# A nanobody against a MoaD/ThiS family protein

Target, a MoaD/ThiS family protein from Eubacteriales: MALIRFLAPFNKITKVDSLQLDVKSIREMAGELVNIFGKEMDVILNKEGELSPGIVILVNRRNAHTLKGADTVLQEDSEVIIVPYIYGG

Starting nanobody, numbered sequentially along its chain: QVQLQESGGGLVQAGGSLRLSCAASGTESSIFTMGWYRQAPGKERELVASIYSDGITRYADSVKGRFTISRDNAKNTVYLQMNSLKPEDTAVYYCAVMRELTDRGGVHRFYWGQGTQVTVSS

Structure prediction before any mutation:
């Protein structure tokens, strides 16, 4: 099972900081999170089903955009961190 | 492992009511969230209602005012009172539970039930 960690503001939607799920890709994880938590989590993938540029997904501390994006494979001990893209001032 | 036992589904005429229940067993830890989801043929599974251990509830817009979720923490049982049922409420309804793992504090795991059919006829 992959271990999924939610940073603010996502942990306010999920009301938990960490969740284990039996998912094999970022795409599958994104779908399951919408199933579990509803439309507020419908921000991980864009309309084309690709990883949204407004979110940083770290898989074992590597940015999923540098891997296979939404098709990045998750293994049993994978750690996934979901972080909003926060730049600006 | 958590085991979920759903009951209360069936066939009902439009405008009628059903009450779903789901008992969770096989856990020594607190259950953080209990909820109901549904999936109609050819459609994606969607949240219907959820209730957190602190009593906060969430509802899908399509069921607000018609459905009421509640839980009995002593029995680890969640209920869904479904009133004013419509044909579009026809679906398999799944109980779901999120619990904290006893050996990894702060880590949660999500469990699905097997589902119970609700059919609303015109």
């Amino acid at each position: 099972m992959a271990l999924i960690r939610f940073l603010a503001p996502f942990n306010k939607i999920t009301k938990v900081d960490s969740l284990q799920l039996d998912v094999k890709s970022i795409r599958e994880m994104a779908g399951e999170l919408v199933n579990i938590f509803g439309k507020e989590m419908d921000v991980i993938l864009n309309k084309e089903g690709e990883l949204s540029p407004g979110i940083v997904i770290l898989v074992n501390r590597r940015n999923a955009h540098t891997l296979k994006g939404a098709d990045t494979v998750l293994q049993e001990d994978s750690e996934v961190i979901i972080v909003p893209y926060i730049y600006g001032g | 492992q958590v085991q979920l036992q759903e009951s209360g589904g069936g066939l009902v005429q439009a405008g009628g009511s059903l009450r779903l229940s789901c008992a969770a067993s096989g856990t020594e830890s607190s259950i953080f969230t209990m909820g109901w989801y549904r999936q109609a043929p050819g459609k994606e599974r969607e949240l219907v209602a959820s209730i957190y251990s602190d009593g906060i509830t969430r509802y899908a817009d399509s069921v607000k005012g018609r459905f009421t979720i509640s839980r009995d923490n002593a029995k680890n049982t969640v209920y869904l009172q479904m009133n004013s049922l419509k044909p579009e409420d026809t679906a398999v309804y799944y109980c779901a539970v999120m619990r904290e793992l006893t050996d990894r504090g702060g880590v949660h795991r999500f469990y699905w039930g097997q589902g119970t059919q609700v059919t609303v006829s015109s």

The site spans the target's strand residues Met1, Leu3 and Ser18 to Gln20, a loop carrying Lys15 and Val16, and helical residues including Ile13, Ile36, Phe37 and Glu40. The nanobody's CDR3 lies along the strand, while CDR1 and CDR2 approach the loop and CDR2 also reaches Glu40.

All structures and binding effects here come from computed models of the interface, not from measurements. Each step makes substitutions in the template, the best nanobody so far.

## The target's loop and neighboring strand

Step 1. Is the F32E/T102E/H108Y variant predicted to bind more strongly?

Prediction: Yes, it appears stronger, and it becomes the template. Glu32 in CDR1 rests against target Lys15 and Val16, as phenylalanine did, and may suit the lysine's positive charge. Tyr108 in CDR3 keeps histidine's contact with target Val16 and its backbone hydrogen bonds to Ser18 and Gln20. Position 102 makes no lasting contact either way, and binder Trp112 loses its hydrogen bond to target Glu32. The contacts do not clearly explain the gain.

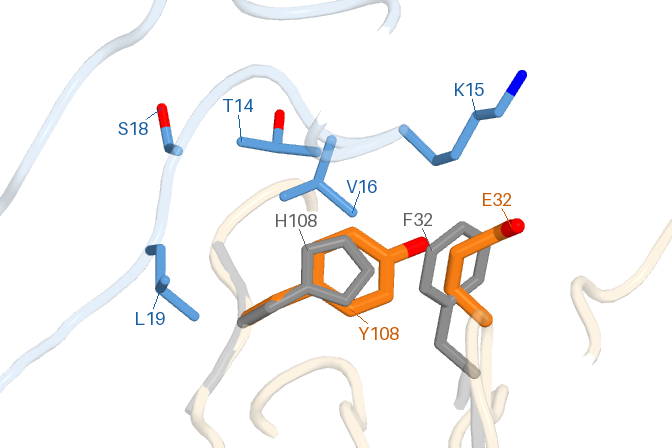
H108Y and F32E near target Lys15, Val16 and Ser18, with old side chains gray, new ones orange and target residues blue. Throughout, dashed lines are the polar contacts of just the one model drawn; only those that persist from model to model count as bonds in the text.

Step 2. Is predicted binding lost with Y52R/R58N/G106A?

Prediction: Yes, it declines sharply. In CDR2, Tyr52 lay against target Lys15, while Arg58 formed a salt bridge with target Glu40 and a hydrogen bond to the Phe37 backbone. Neither replacement holds a contact, plausibly because arginine is repelled by the lysine and asparagine is short and uncharged. Ala106 only grazes target Ser18, as glycine did.

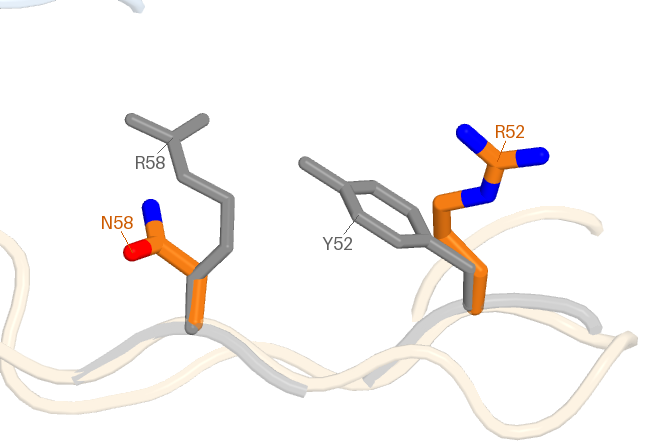
R58N and Y52R, with the old binder laid onto the new pose and no target residue close enough to draw.

Step 3. What is the expected outcome of Y52E/R104I/Y108L relative to the template?

Prediction: Likely severely impaired. The variant cannot be placed reliably, so its contacts are unknown. It gives up the tyrosines beside target Lys15 and Val16, along with Arg104, which only skimmed target Leu3 and Gln20. Losing both rings may be the larger cost.

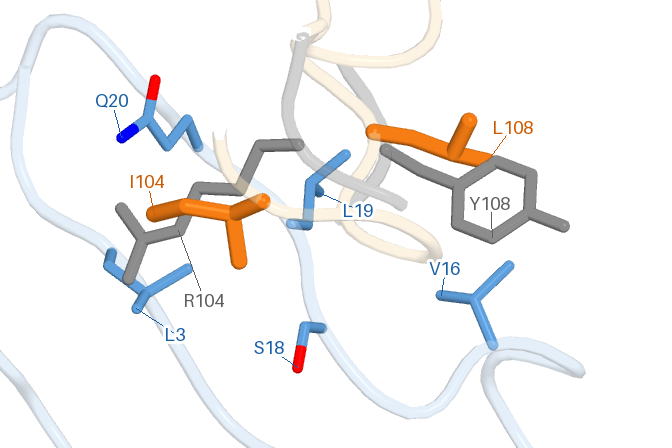
Y108L and R104I near target Leu3, Val16 and Gln20.

Step 4. Up, down or flat: predicted binding after V107I/F110V?

Prediction: Up, and both CDR3 substitutions join the template. Ile107 meets target Leu3 and Gln20 as valine did, and Val110 takes over phenylalanine's contact with target Ile36. With the partners unchanged, a better fit between nonpolar surfaces is a reasonable guess, though neither substitution is tested alone.

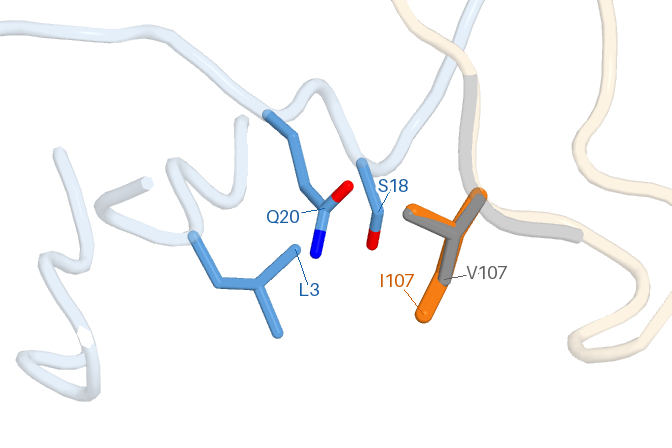
V107I beside target Leu3, Ser18 and Gln20.

Step 5. Suppose we introduce E32D/G106P/Y108L. What happens to predicted binding?

Prediction: It decreases steeply, and no trustworthy pose emerges. Aspartate shortens the side chain that reached target Lys15 and Val16, and leucine removes the ring beside Val16. Proline at 106 may also constrain CDR3 just before its backbone pairs with the target strand.

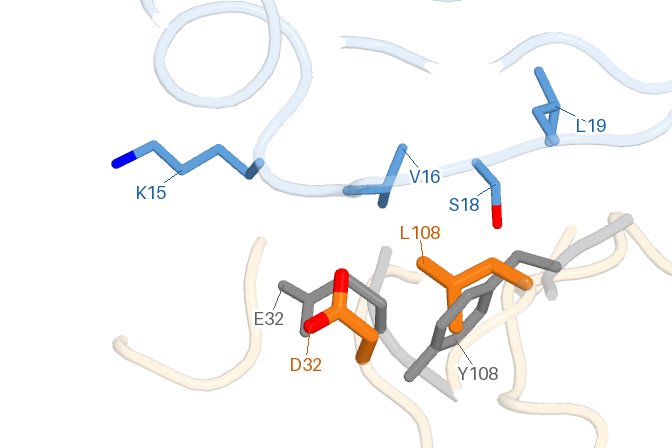
Y108L and E32D near target Lys15, Val16 and Ser18.

## The hydrophobic patch and its charged border

Step 6. Is the R58I/M98S/Y108T variant predicted to bind more strongly?

Prediction: No, it appears far weaker, and its placement is uncertain. Met98 in CDR3 covered a hydrophobic patch of target Val16, Leu19 and Phe37, with Tyr108 alongside. Small, polar serine and threonine would probably leave that patch poorly covered, and Ile58 cannot form a salt bridge with target Glu40.

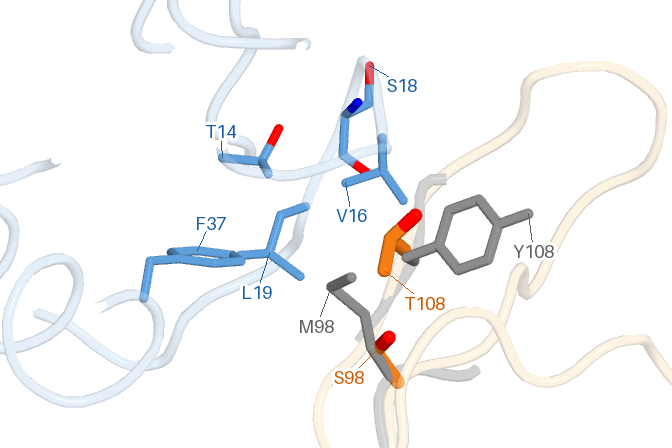
Y108T and M98S near target Val16, Leu19 and Phe37, with the variant laid onto the earlier design's pose.

Step 7. Is predicted binding lost with E32A/Y52V/D54S?

Prediction: Yes, it declines. Ala32 leaves target Lys15 and only brushes Val16, Ser54 loses aspartate's faint contact with Lys15, and Val52 still touches that lysine. Removing acidic groups around a positive residue may outweigh a new hydrogen bond from binder Arg58 to the target's Ile13 backbone.

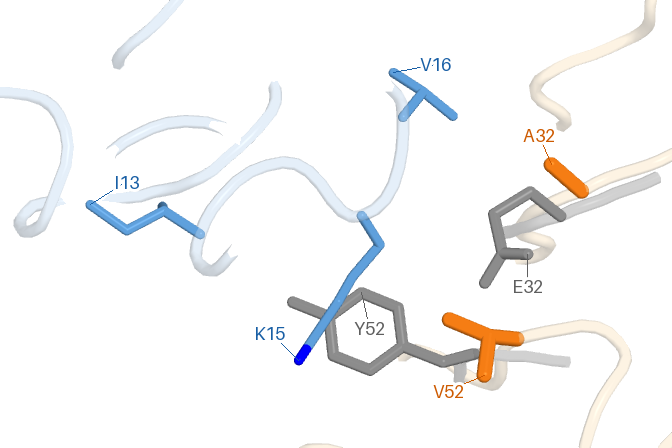
Y52V and E32A near target Ile13, Lys15 and Val16.

Step 8. What is the expected outcome of E32Y/Y52Q/M98L relative to the template?

Prediction: Likely much impaired. Tyr32 keeps glutamate's contacts and adds a hydrogen bond to the target's Lys15 backbone. However, Gln52 scarcely reaches Lys15, and Leu98 retains target Val16 while losing Leu19 and Phe37. The extra bond does not rescue the combination.

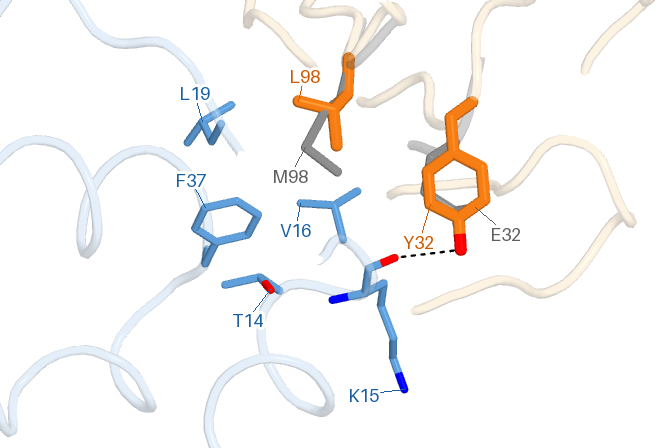
M98L and E32Y near target Lys15, Val16, Leu19 and Phe37.

Step 9. Up, down or flat: predicted binding after E32P/R58P/I107L?

Prediction: Far down. Pro32 drops the contacts with target Lys15 and Val16, and Pro58 loses the salt bridge to target Glu40. Leu107 actually touches more of the target strand, adding Ser18 and Leu19, so the prolines are the likelier cause.

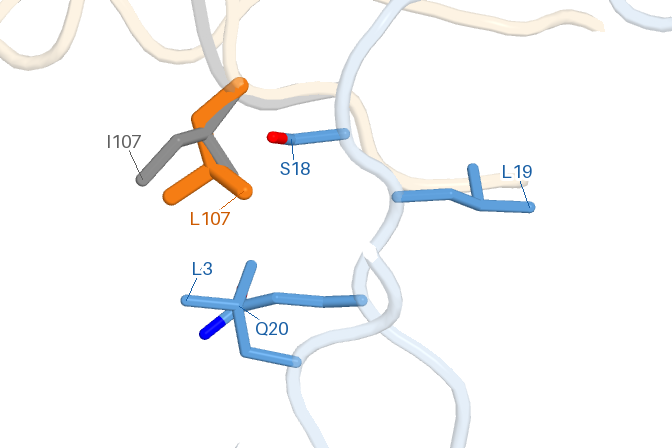
I107L beside target Leu3, Ser18, Leu19 and Gln20.

## The strand edge and the CDR2 face

Step 10. Suppose we introduce I107K/Y108W. What happens to predicted binding?

Prediction: It falls substantially. Lys107 keeps target Leu3 but loses Gln20, bringing a charge toward a nonpolar surface. Trp108 retains target Val16 and the backbone bond to Gln20, while the bond to Ser18 passes to binder Gly106. The charge or the bulkier ring may disturb how CDR3 sits against the strand.

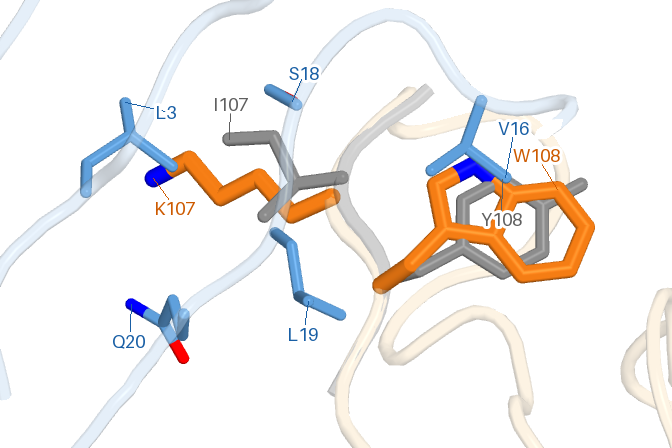
Y108W and I107K near target Leu3, Val16, Ser18 and Gln20.

Step 11. Is the Y52G/L101P variant predicted to bind more strongly?

Prediction: No, it appears much weaker, with no dependable binding geometry. Glycine removes the whole side chain that supported target Lys15. Leu101 only grazed target Gln20, but proline there could reshape CDR3.

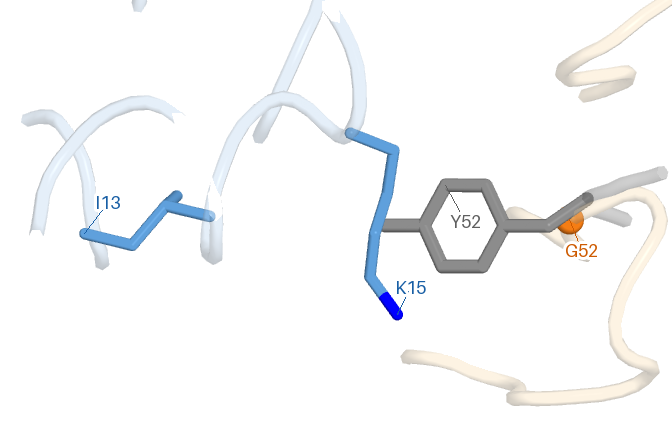
Y52G near target Ile13 and Lys15.

Step 12. Is predicted binding lost with T33G/L101I/R104M?

Prediction: No, it is gained, and this variant becomes the template. In CDR3, Ile101 settles against target Gln20, which leucine only brushed, while Met104 stays peripheral and loses arginine's faint touch on target Leu3. Position 33 in CDR1 remains out of contact. Elsewhere, binder Glu32 leaves target Lys15, Asp54 forms a salt bridge with that lysine, and Arg58 gains contact with target Ile13 and a hydrogen bond to its backbone. The benefit may therefore be partly indirect.

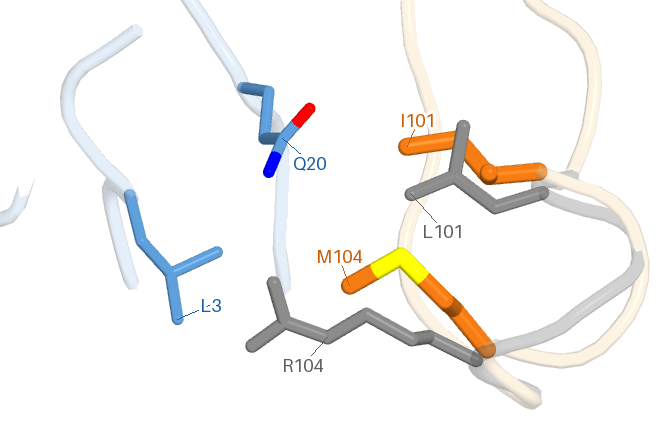
L101I and R104M near target Leu3 and Gln20.

Step 13. What is the expected outcome of E32S/Y52I/R58P relative to the template?

Prediction: Likely greatly impaired. Ser32 hardly reaches target Val16, and Ile52 keeps target Lys15 but loses the contact that tyrosine makes with Phe37 in this template. Pro58 gives up target Ile13 and Glu40, and the salt bridge from binder Asp61 to target Lys39 also disappears. This whole side of the interface seems to loosen.

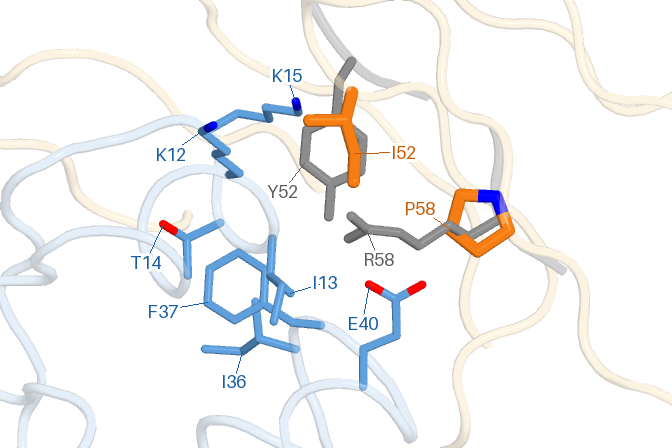
R58P and Y52I near target Ile13, Lys15, Phe37 and Glu40.

## The rim and the center

Step 14. Up, down or flat: predicted binding after E28T/S53R?

Prediction: Flat, so the template stays. Neither position 28 in CDR1 nor 53 in CDR2 holds a target contact before or after, which probably explains why the charge changes are tolerated.

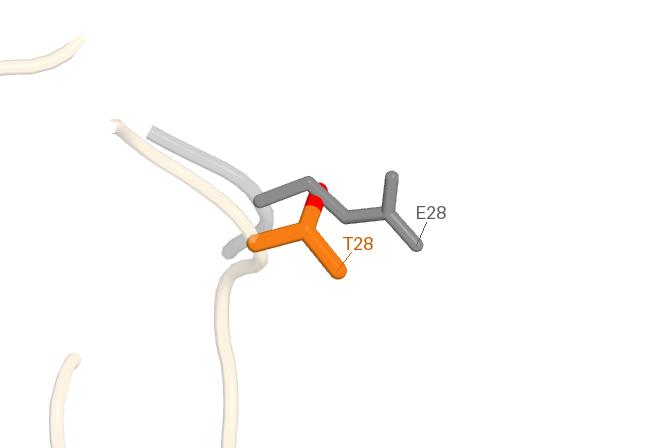
E28T, with no target residue close enough to draw.

Step 15. Suppose we introduce M98I/I107E/Y108K. What happens to predicted binding?

Prediction: It drops heavily. Ile98 keeps only Phe37 of the target's hydrophobic patch, Glu107 trades target Leu3 for Gln20, and Lys108 loses the backbone bond to target Ser18. More distant links fail too, including the salt bridge from binder Asp54 to target Lys15. Charges beside Leu3 and Val16 probably suit these nonpolar residues poorly.

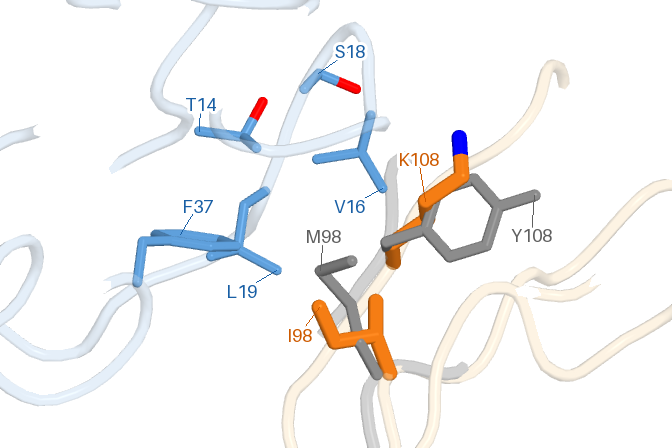
Y108K and M98I near target Val16, Ser18, Leu19 and Phe37.

Step 16. Is the T57I/M98L variant predicted to bind more strongly?

Prediction: No, it appears comparable, and the template is retained. Position 57 in CDR2 stays out of contact. Leu98 loses target Leu19 but holds Val16 and Phe37, which seems sufficient. This suggests that M98L alone does not explain step 8, although the template has changed since then.

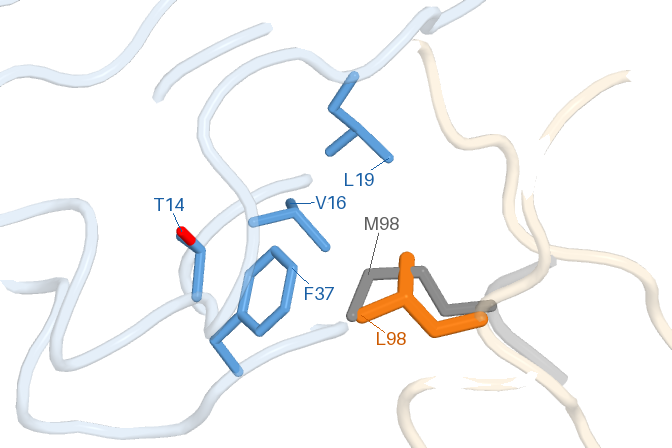
M98L beside target Val16, Leu19 and Phe37.

Step 17. Is predicted binding lost with D54E/I56R/R109K?

Prediction: Yes, it declines. Glu54 keeps the salt bridge to target Lys15 but lies less snugly against it, and Arg56 largely withdraws from that lysine, where isoleucine made a firm contact. Like charges may be repelling. In CDR3, Lys109 still meets target Met1 but loses arginine's hydrogen bond to Gln20.

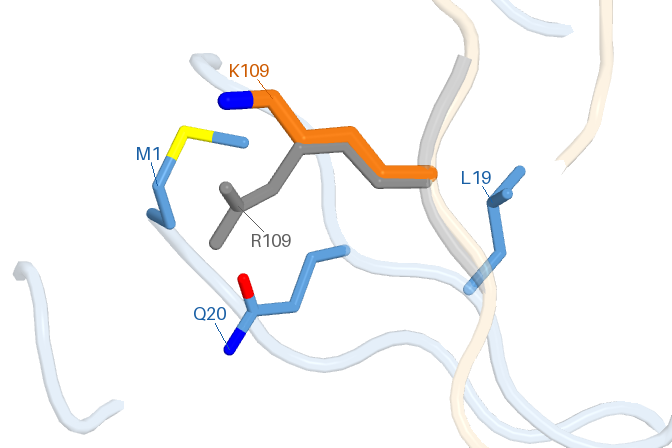
R109K near target Met1, Leu19 and Gln20.

Step 18. What is the expected outcome of R58K/G106S/I107Y relative to the template?

Prediction: Likely impaired. Lys58 preserves the salt bridge to target Glu40 and the bond to the Ile13 backbone, but loses arginine's snug contact with Ile13. Ser106 still only skims target Ser18, while Tyr107 keeps target Leu3 and adds Ser18. So much is preserved that the contacts leave the decline largely unexplained.

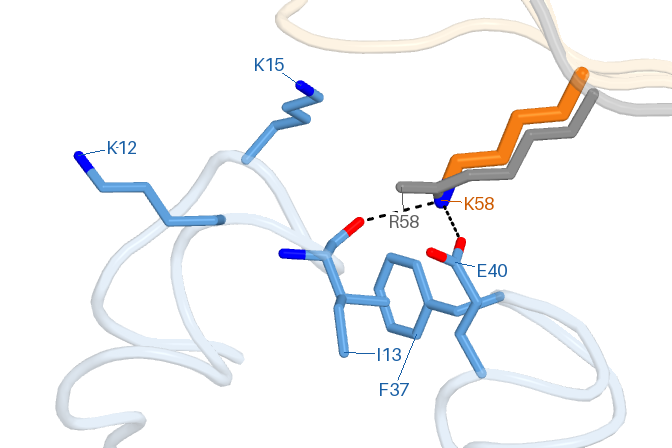
R58K near target Ile13, Lys15 and Glu40.

## What this target wants from a binder

The best design comes from step 12 and carries F32E/T33G/L101I/T102E/R104M/V107I/H108Y/F110V. Its modelled interface is confident, and it is predicted to bind far better than the starting nanobody.

Final sequence: QVQLQESGGGLVQAGGSLRLSCAASGTESSIEGMGWYRQAPGKERELVASIYSDGITRYADSVKGRFTISRDNAKNTVYLQMNSLKPEDTAVYYCAVMREIEDMGGIYRVYWGQGTQVTVSS

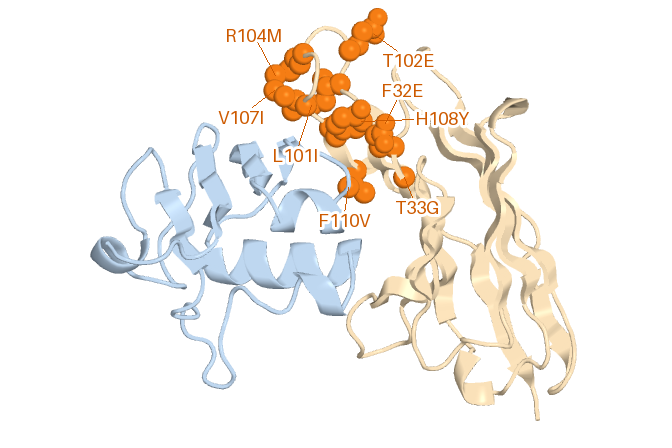
The whole final complex, with the target pale blue, the binder pale orange and side chains that differ from the start as orange spheres.

Because substitutions always came in groups, preferences at single positions remain inferences. Along the target strand, the predictions favor a CDR3 whose backbone pairs with Ser18 and Gln20 through Tyr108. They favor compact hydrophobic side chains nearby: Ile107 against target Leu3, Ile101 against Gln20 and Val110 against Ile36. Arg109 adds contacts with target Met1 and Gln20, and methionine or leucine at 98 covers target Val16 and Phe37.

Around target Lys15, the predictions favor aromatic Tyr52, acidic Asp54 and nonpolar Ile56, with Glu32 beside target Val16. They also favor the long, positive Arg58, which reaches target Ile13 and Glu40. Every variant that replaces Tyr52, Arg58, Tyr108 or the binder's Glu32 is predicted to bind more weakly.

The predictions argue against positive charges at 52 or 56, charged side chains at 107 or 108, and prolines at the tested CDR positions. Positions 28, 53 and 57 appear tolerant, but the substitutions tried there bring no predicted gain.